Engineer: The target is the DNA-binding domain protein of a bacterial methylated-DNA-[protein]-cysteine S-methyltransferase family: MQPFTERVVAIIQSIPAGKVMTYGQIAAMAGSPRGARQVVRILHAMSGKYGLPWHRVVNAKGEIAIGNEGGELQRAFLQAEGVEAGAGGRIDLQLYQL

The starting nanobody is: QLQLVESGGGLVQPGGSLRLSCEASGFTVSDDTTGWYRQAPGKQRELVAFIQNSGGTVYADSVKGRFTISRDNAKNTVYLQMNSLRPEDTAIYYCAKLQFGDSGGSLGFEFYWGKGTPVTVSS

Modelled complex:
Amino acid sequence: MQPFTERVVAIIQSIPAGKVMTYGQIAAMAGSPRGARQVVRILHAMSGKYGLPWHRVVNAKGEIAIGNEGGELQRAFLQAEGVEAGAGGRIDLQLYQL
Amino acid sequence: QLQLVESGGGLVQPGGSLRLSCEASGFTVSDDTTGWYRQAPGKQRELVAFIQNSGGTVYADSVKGRFTISRDNAKNTVYLQMNSLRPEDTAIYYCAKLQFGDSGGSLGFEFYWGKGTPVTVSS
């Protein structure tokens, strides 16, 4: 595993229930502030194997997709942890971002 | 090749119980997010319960306290225990496995769906 990937995995694994982080925030903390798309790819490839809390990672606007079953599932997992999405599926980052 | 095979559906009286099973092949249920949606005639498919790779669970409000999702990793199987069944629980129950994708620079989601198992709650 490459060092950036190891740092991203560790950062994501550290996100506590009730909080979220953004792709860009994780990338910056892992040492590559422009690596947000790599964080998405790491989540895609490694969430299953490493048991990552993928539902706690959102984009810079706090958006989750509420128009399909997958986005509604992410919302449900967040809601079970006390993270409420507003109208349009937006998470209040001032309240929930770690 | 991914496959989800549901079983355990049937006809049951109100207040009764059923246990649905979803046997998976082509992936490991403990490494994935797997669960159940249902669709009643004339309605949209709705979330019932899911179990996350970490073991965390989520339930629809309408089934909370009555339904329990679990898994048996040795059998690569996800279960839905349905207690205190009501007529409004009548639906086709679909096992579903979450698949990650890319959605405009964000993590995207799709599902692999089973064929469904019908559940009828009627006197």
């Amino acid at each position: 595993m490459q060092p950036f990937t190891e740092r991203v995995v560790a950062i994501i694994q550290s996100i506590p229930a009730g909080k979220v982080m953004t792709y860009g925030q994780i990338a910056a903390m892992a040492g590559s502030p422009r690596g947000a798309r790599q964080v998405v790819r790491i989540l895609h490839a490694m969430s299953g194997k490493y048991g990552l809390p993928w539902h706690r990672v959102v984009n810079a606007k706090g958006e989750i997709a509420i128009g399909n079953e997958g986005g509604e599932l992410q919302r449900a997992f967040l809601q079970a942890e006390g993270v409420e999405a507003g109208a349009g599926g937006r998470i209040d980052l001032q309240l929930y971002q770690l | 090749q991914l496959q989800l095979v549901e079983s355990g559906g049937g006809l049951v009286q109100p207040g009764g119980s059923l246990r649905l099973s979803c046997e998976a092949s082509g992936f490991t249920v403990s490494d994935d997010t797997t669960g159940w949606y249902r669709q009643a005639p004339g309605k949209q498919r709705e979330l019932v319960a899911f179990i996350q790779n970490s073991g965390g669970t989520v339930y629809a409000d309408s089934v909370k306290g009555r339904f329990t999702i679990s898994r048996d990793n040795a059998k690569n199987t996800v279960y839905l225990q349905m207690n205190s069944l009501r007529p409004e629980d009548t639906a086709i129950y679909y096992c579903a496995k979450l698949q990650f994708g890319d959605s405009g620079g964000s993590l995207g989601f799709e599902f692999y769906w089973g064929k469904g198992t019908p559940v009828t709650v009627s006197s």

How does it sit?

Analyst: It lies across a mostly helical surface. Numbering each chain sequentially, its CDR3 residues Leu98, Phe100 and Phe109 meet target Trp54, while its Leu107 reaches target Tyr23. CDR2 covers target Phe77, and the framework touches target Glu69. All structures and outcomes here are computed, and none has been measured.

Engineer: Would N53S disrupt binding?

Analyst: No, it is predicted to enhance binding. In CDR2, Asn53 hydrogen-bonds to the backbone of target Ser47. The shorter serine bonds to and rests against target Gly48, perhaps a closer fit. N53S enters the working design.

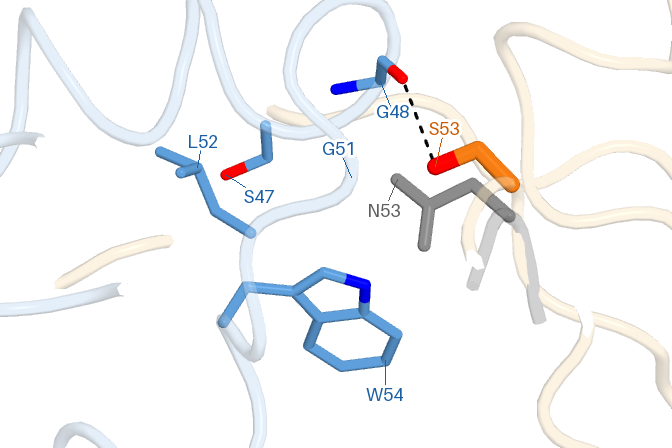
N53S, with the old side chain gray, the new one orange, and target residues including Ser47 and Gly48 blue. The close-ups each come from a single predicted structure, whose polar contacts are dashed; the text counts only contacts that most of the models share.

Engineer: Does the L107T, F109L variant retain less affinity than the working design?

Analyst: Yes, far less is predicted. In CDR3, Thr107 loses leucine's backbone bond to target Tyr23 and its packing against Leu43 and His44. Binder Leu109 no longer reaches target Gln74. Both smaller side chains probably leave gaps, though their effects cannot be separated.

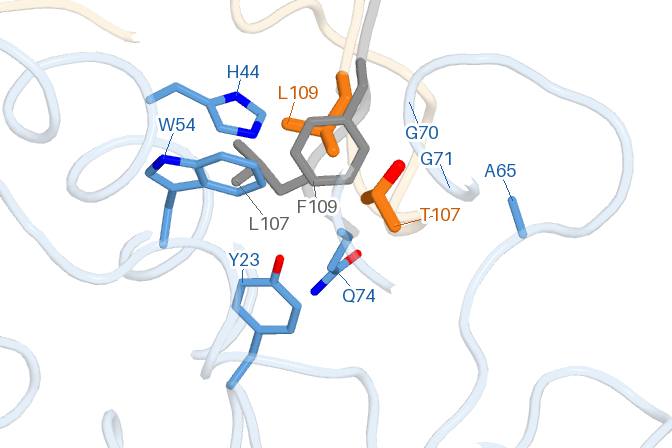
L107T and F109L near target Tyr23, His44, Trp54 and Gln74.

Engineer: Is F109Y tolerated without loss of affinity?

Analyst: Yes, with predicted affinity about unchanged. Tyrosine keeps the ring contacts with target Trp54, Gly70 and Gln74 and adds a hydrogen bond to Gln74, without evident benefit. The working design keeps Phe109.

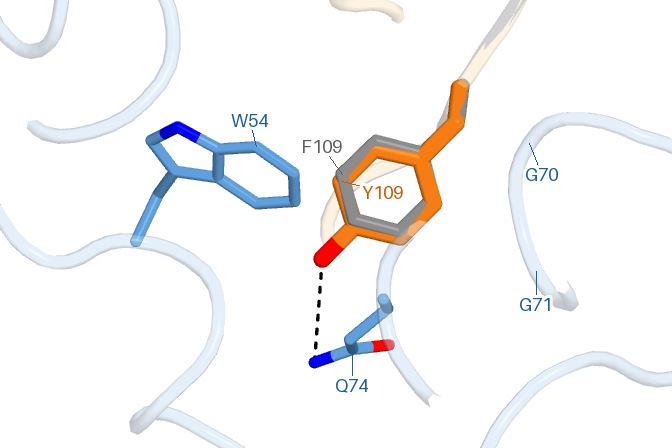
F109Y beside target Trp54, Gly70 and Gln74.

Engineer: Would D31I, D102P and F109Y together disrupt binding?

Analyst: Yes, modelled binding is severely disrupted. Ile31 in CDR1 packs against target Gly48 and Lys49, which aspartate only grazes, and binder Tyr109 keeps the ring contacts. But Pro102 in CDR3 has no stable partner, and binder Ser53 and Leu98 lose target Gly48 and Leu73, respectively. Proline may distort the loop, though this round doesn't isolate it.

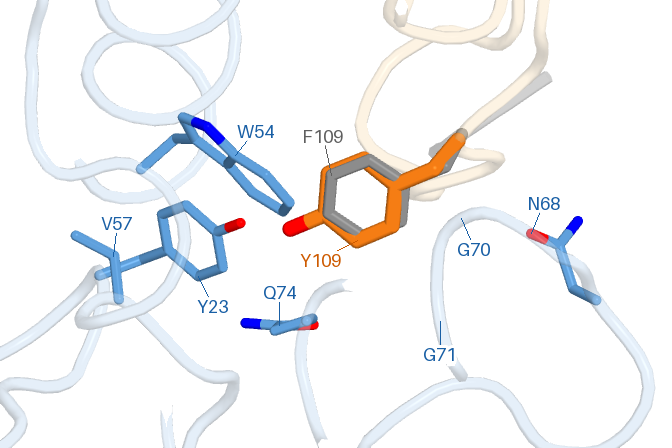
F109Y among target Tyr23, Trp54, Gly70 and Gln74.

Engineer: Does a variant with Q52L, F100W and L107I retain less affinity?

Analyst: Yes, it is expected to retain less. Leu52 in CDR2 gives up glutamine's hydrogen bond to target His55 and touches Trp54. Binder Trp100 and Ile107 largely keep the old partners, but the binder's Leu98 loses target Leu73 and its Phe109 loses target Gln74. The new shapes may unsettle neighbouring packing.

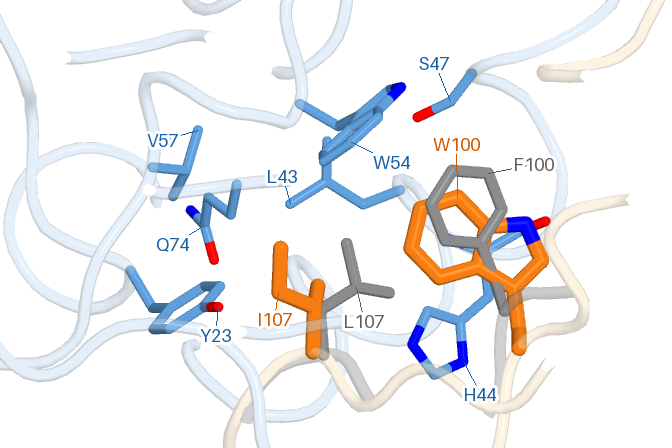
L107I and F100W near target Tyr23, Leu43, His44 and Trp54.

Engineer: Can the binder take G101S without losing affinity?

Analyst: Yes, computed affinity stays about level. Either residue at this CDR3 position only brushes target His44, so the hydroxyl appears to add little. The mutation isn't kept.

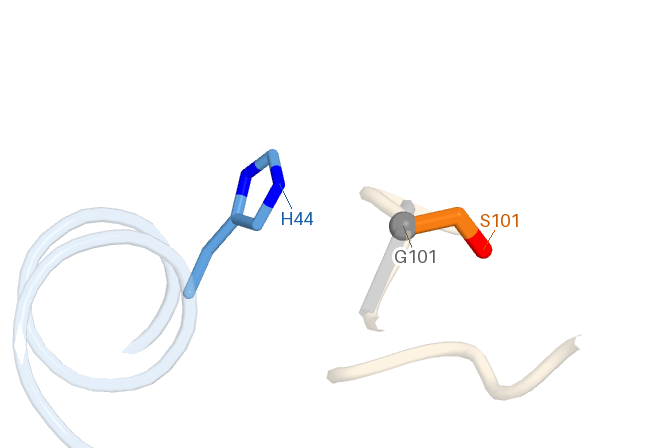
G101S beside target His44.

Engineer: Would D102P alone disrupt binding?

Analyst: Yes, predicted binding weakens. Neither residue makes much contact, but binder Phe100 loses its backbone bond to target His44, and binder Leu107 loses its packing there. Proline restricts the backbone, which may pull these neighbours out of place.

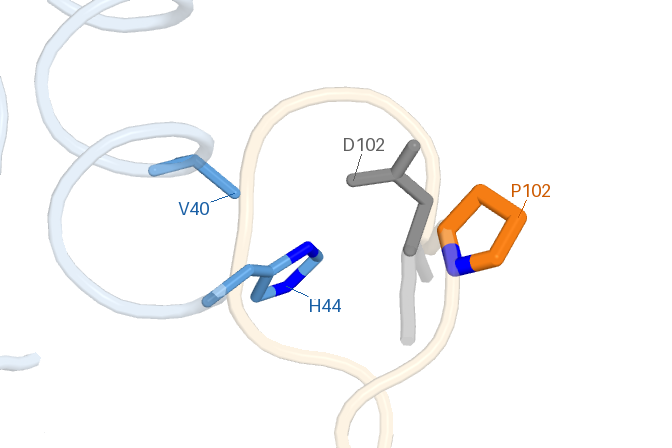
D102P near target Val40 and His44.

Engineer: Does the D32S, E110S variant hold less affinity?

Analyst: No, it is predicted to hold more. Neither position, in CDR1 and CDR3 respectively, touches the target consistently before or after, so contacts don't explain the gain. Removing two negative charges might help electrostatics or loop shape. Both mutations join the working design.

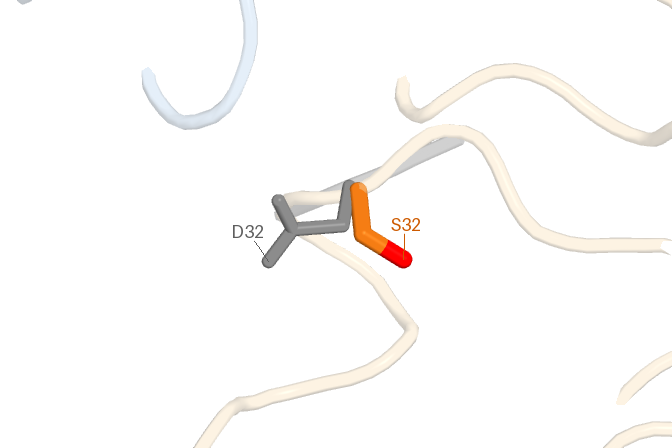
D32S, with no target residue close enough to be drawn.

Engineer: Are L98T and G101I tolerated without loss of affinity?

Analyst: No, a large loss is predicted. Binder Leu98 packs against target Trp54 and Leu73, whereas the smaller, more polar threonine only skims Leu73. Binder Ile101, like glycine, hardly meets target His44, and framework Arg45 loses a salt bridge with target Glu69. Lost hydrophobic packing is a plausible cause, but replacing glycine could also strain the loop.

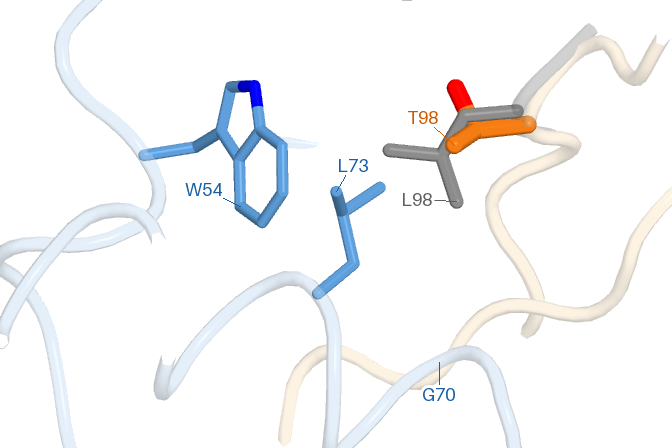
L98T near target Trp54, Gly70 and Leu73.

Engineer: Would D31E with Q52T disrupt binding?

Analyst: No, modelled binding looks undisturbed. Binder residue 31 still lies against target Lys49, and binder residue 52 against target Phe77. Neither mutation is carried forward.

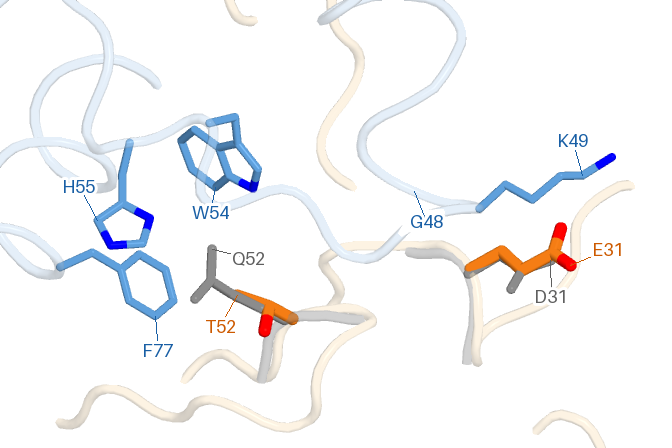
Q52T and D31E with target Lys49, His55 and Phe77.

Engineer: Do Q52E and F109Q leave less affinity?

Analyst: Yes, less is predicted. Binder Glu52 gains a hydrogen bond to target Trp54, and binder Gln109 one to target Gln74. However, phenylalanine's packing against target Ala65 and Gln74 disappears, and binder Leu98 and Leu107 also lose contacts. The new polar bonds apparently don't repay the lost packing.

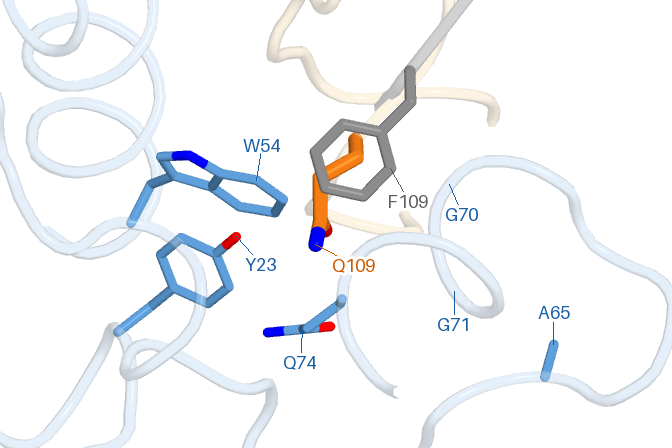
F109Q among target Trp54, Ala65, Gly70 and Gln74.

Engineer: Is F109Y tolerated now that the binder carries Ser32 and Ser110?

Analyst: Yes, expected affinity is again about unchanged. Tyrosine adds the bond to target Gln74 but loses contact with Ala65. The working design stays as it is.

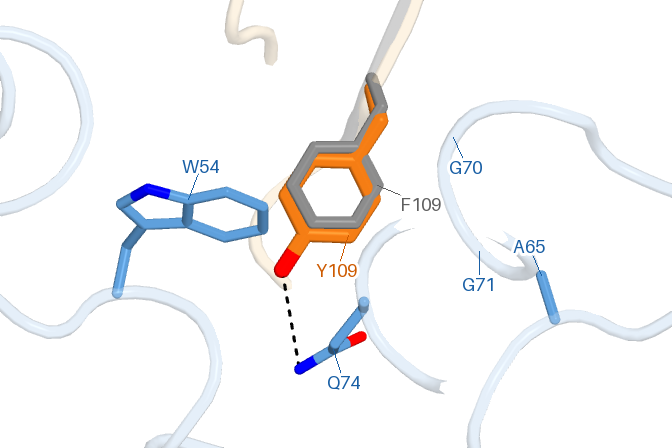
F109Y near target Trp54, Ala65 and Gln74.

Engineer: Would Q52M and F100M disrupt binding?

Analyst: No, predicted binding is much the same. Binder Met52 adds target Trp54 and His55 to glutamine's contact with Phe77. Binder Met100 preserves the contacts with target His44, Ser47 and Trp54, suggesting that a long, flexible side chain can stand in for the ring. Neither is adopted.

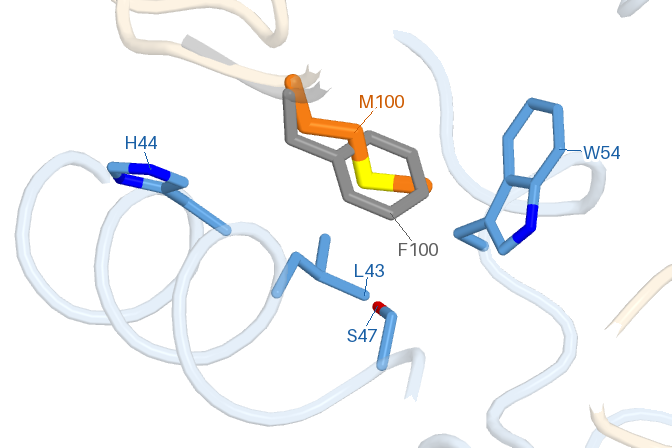
F100M beside target His44, Ser47 and Trp54.

Engineer: Does the Q52T, F100L, D102P variant retain less affinity?

Analyst: Yes, computed affinity falls. Binder Thr52 still meets target Phe77, but binder Leu100 loses the ring's packing against target His44 and Ser47. Binder Pro102 now presses on target Val40 and His44, while binder Leu107 loses His44. Since proline is unfavourable alone, leucine's share is uncertain.

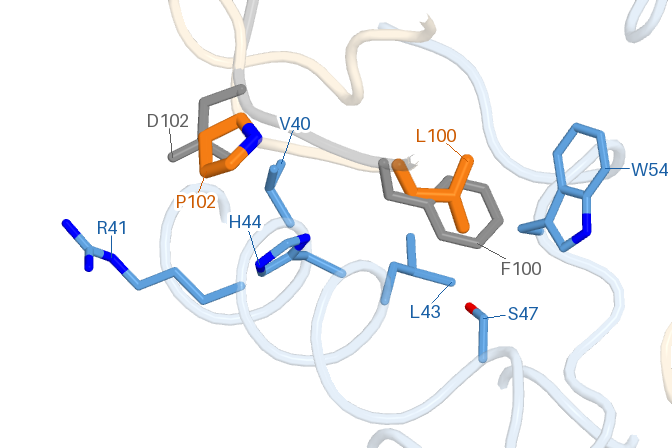
F100L and D102P near target Val40, His44, Ser47 and Trp54.

Engineer: Are S53T, F100V and L107Y tolerated together?

Analyst: No, predicted affinity is lost. Binder Thr53 drops the bond to target Gly48, and binder Val100 stops packing against target His44 and Ser47. Binder Tyr107 loses the backbone bond to target Tyr23 and trades Leu43 and His44 for Val40. New hydrogen bonds elsewhere apparently don't compensate, and no single mutation can be blamed.

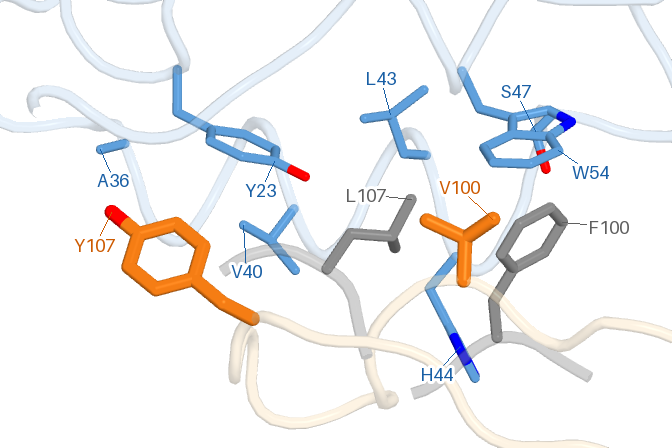
L107Y and F100V with target Tyr23, Val40, His44 and Trp54.

Engineer: Would G56I, G105D and F109Y disrupt binding?

Analyst: No, they are predicted to enhance it. Ile56 in CDR2 lays a hydrophobic side chain against target Phe77, which glycine scarcely reaches. Asp105 in CDR3, like glycine, makes only glancing contact, and binder Tyr109 bonds to target Gln74. Binder Thr33 also gains a bond to target Trp54. Because F109Y alone is neutral, the gain probably involves the other mutations or the combination. All three are kept.

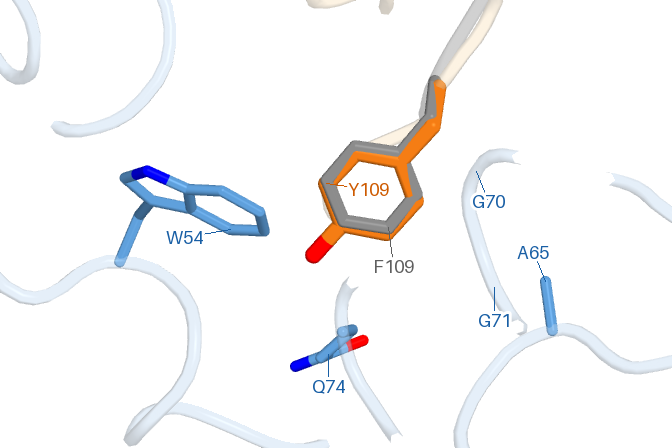
F109Y with target Trp54, Ala65, Gly70 and Gln74.

Engineer: Which design is best overall?

Analyst: The one carrying D32S, N53S, G56I, G105D, F109Y and E110S, with a confidently modelled interface and far better predicted binding than the start: QLQLVESGGGLVQPGGSLRLSCEASGFTVSDSTTGWYRQAPGKQRELVAFIQSSGITVYADSVKGRFTISRDNAKNTVYLQMNSLRPEDTAIYYCAKLQFGDSGDSLGYSFYWGKGTPVTVSS

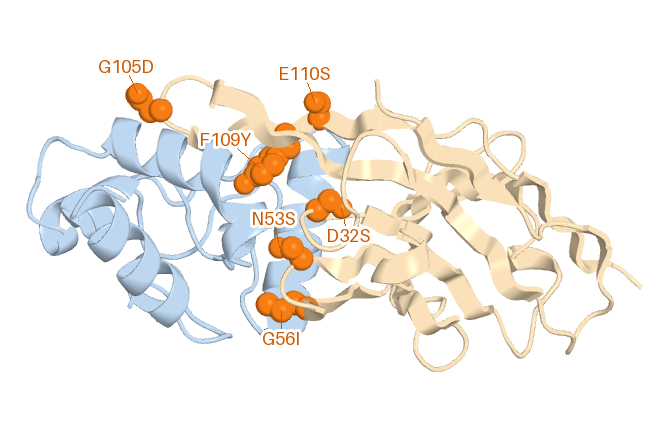
The final complex, with the target pale blue, the binder pale orange and side chains that differ from the start as orange spheres.

Engineer: What does this target want from a binder?

Analyst: The predictions favour hydrophobic cover over target Trp54, Leu73 and Phe77, and around Tyr23 and His44. In CDR3, that means leucine at 98 and 107, phenylalanine or perhaps methionine at 100, and an aromatic ring at 109. In CDR2, Phe50, Ile56 and Val58 surround target Phe77, a small serine at 53 bonds to the target backbone, and position 52 accepts some variety. Framework Tyr37, Arg45 and Trp113 hold target Glu69.

They also favour replacing the binder's acids at 32 and 110 with serines, as a pair. They disfavour proline at 102 and combinations that thin out CDR3 packing, even when new hydrogen bonds appear.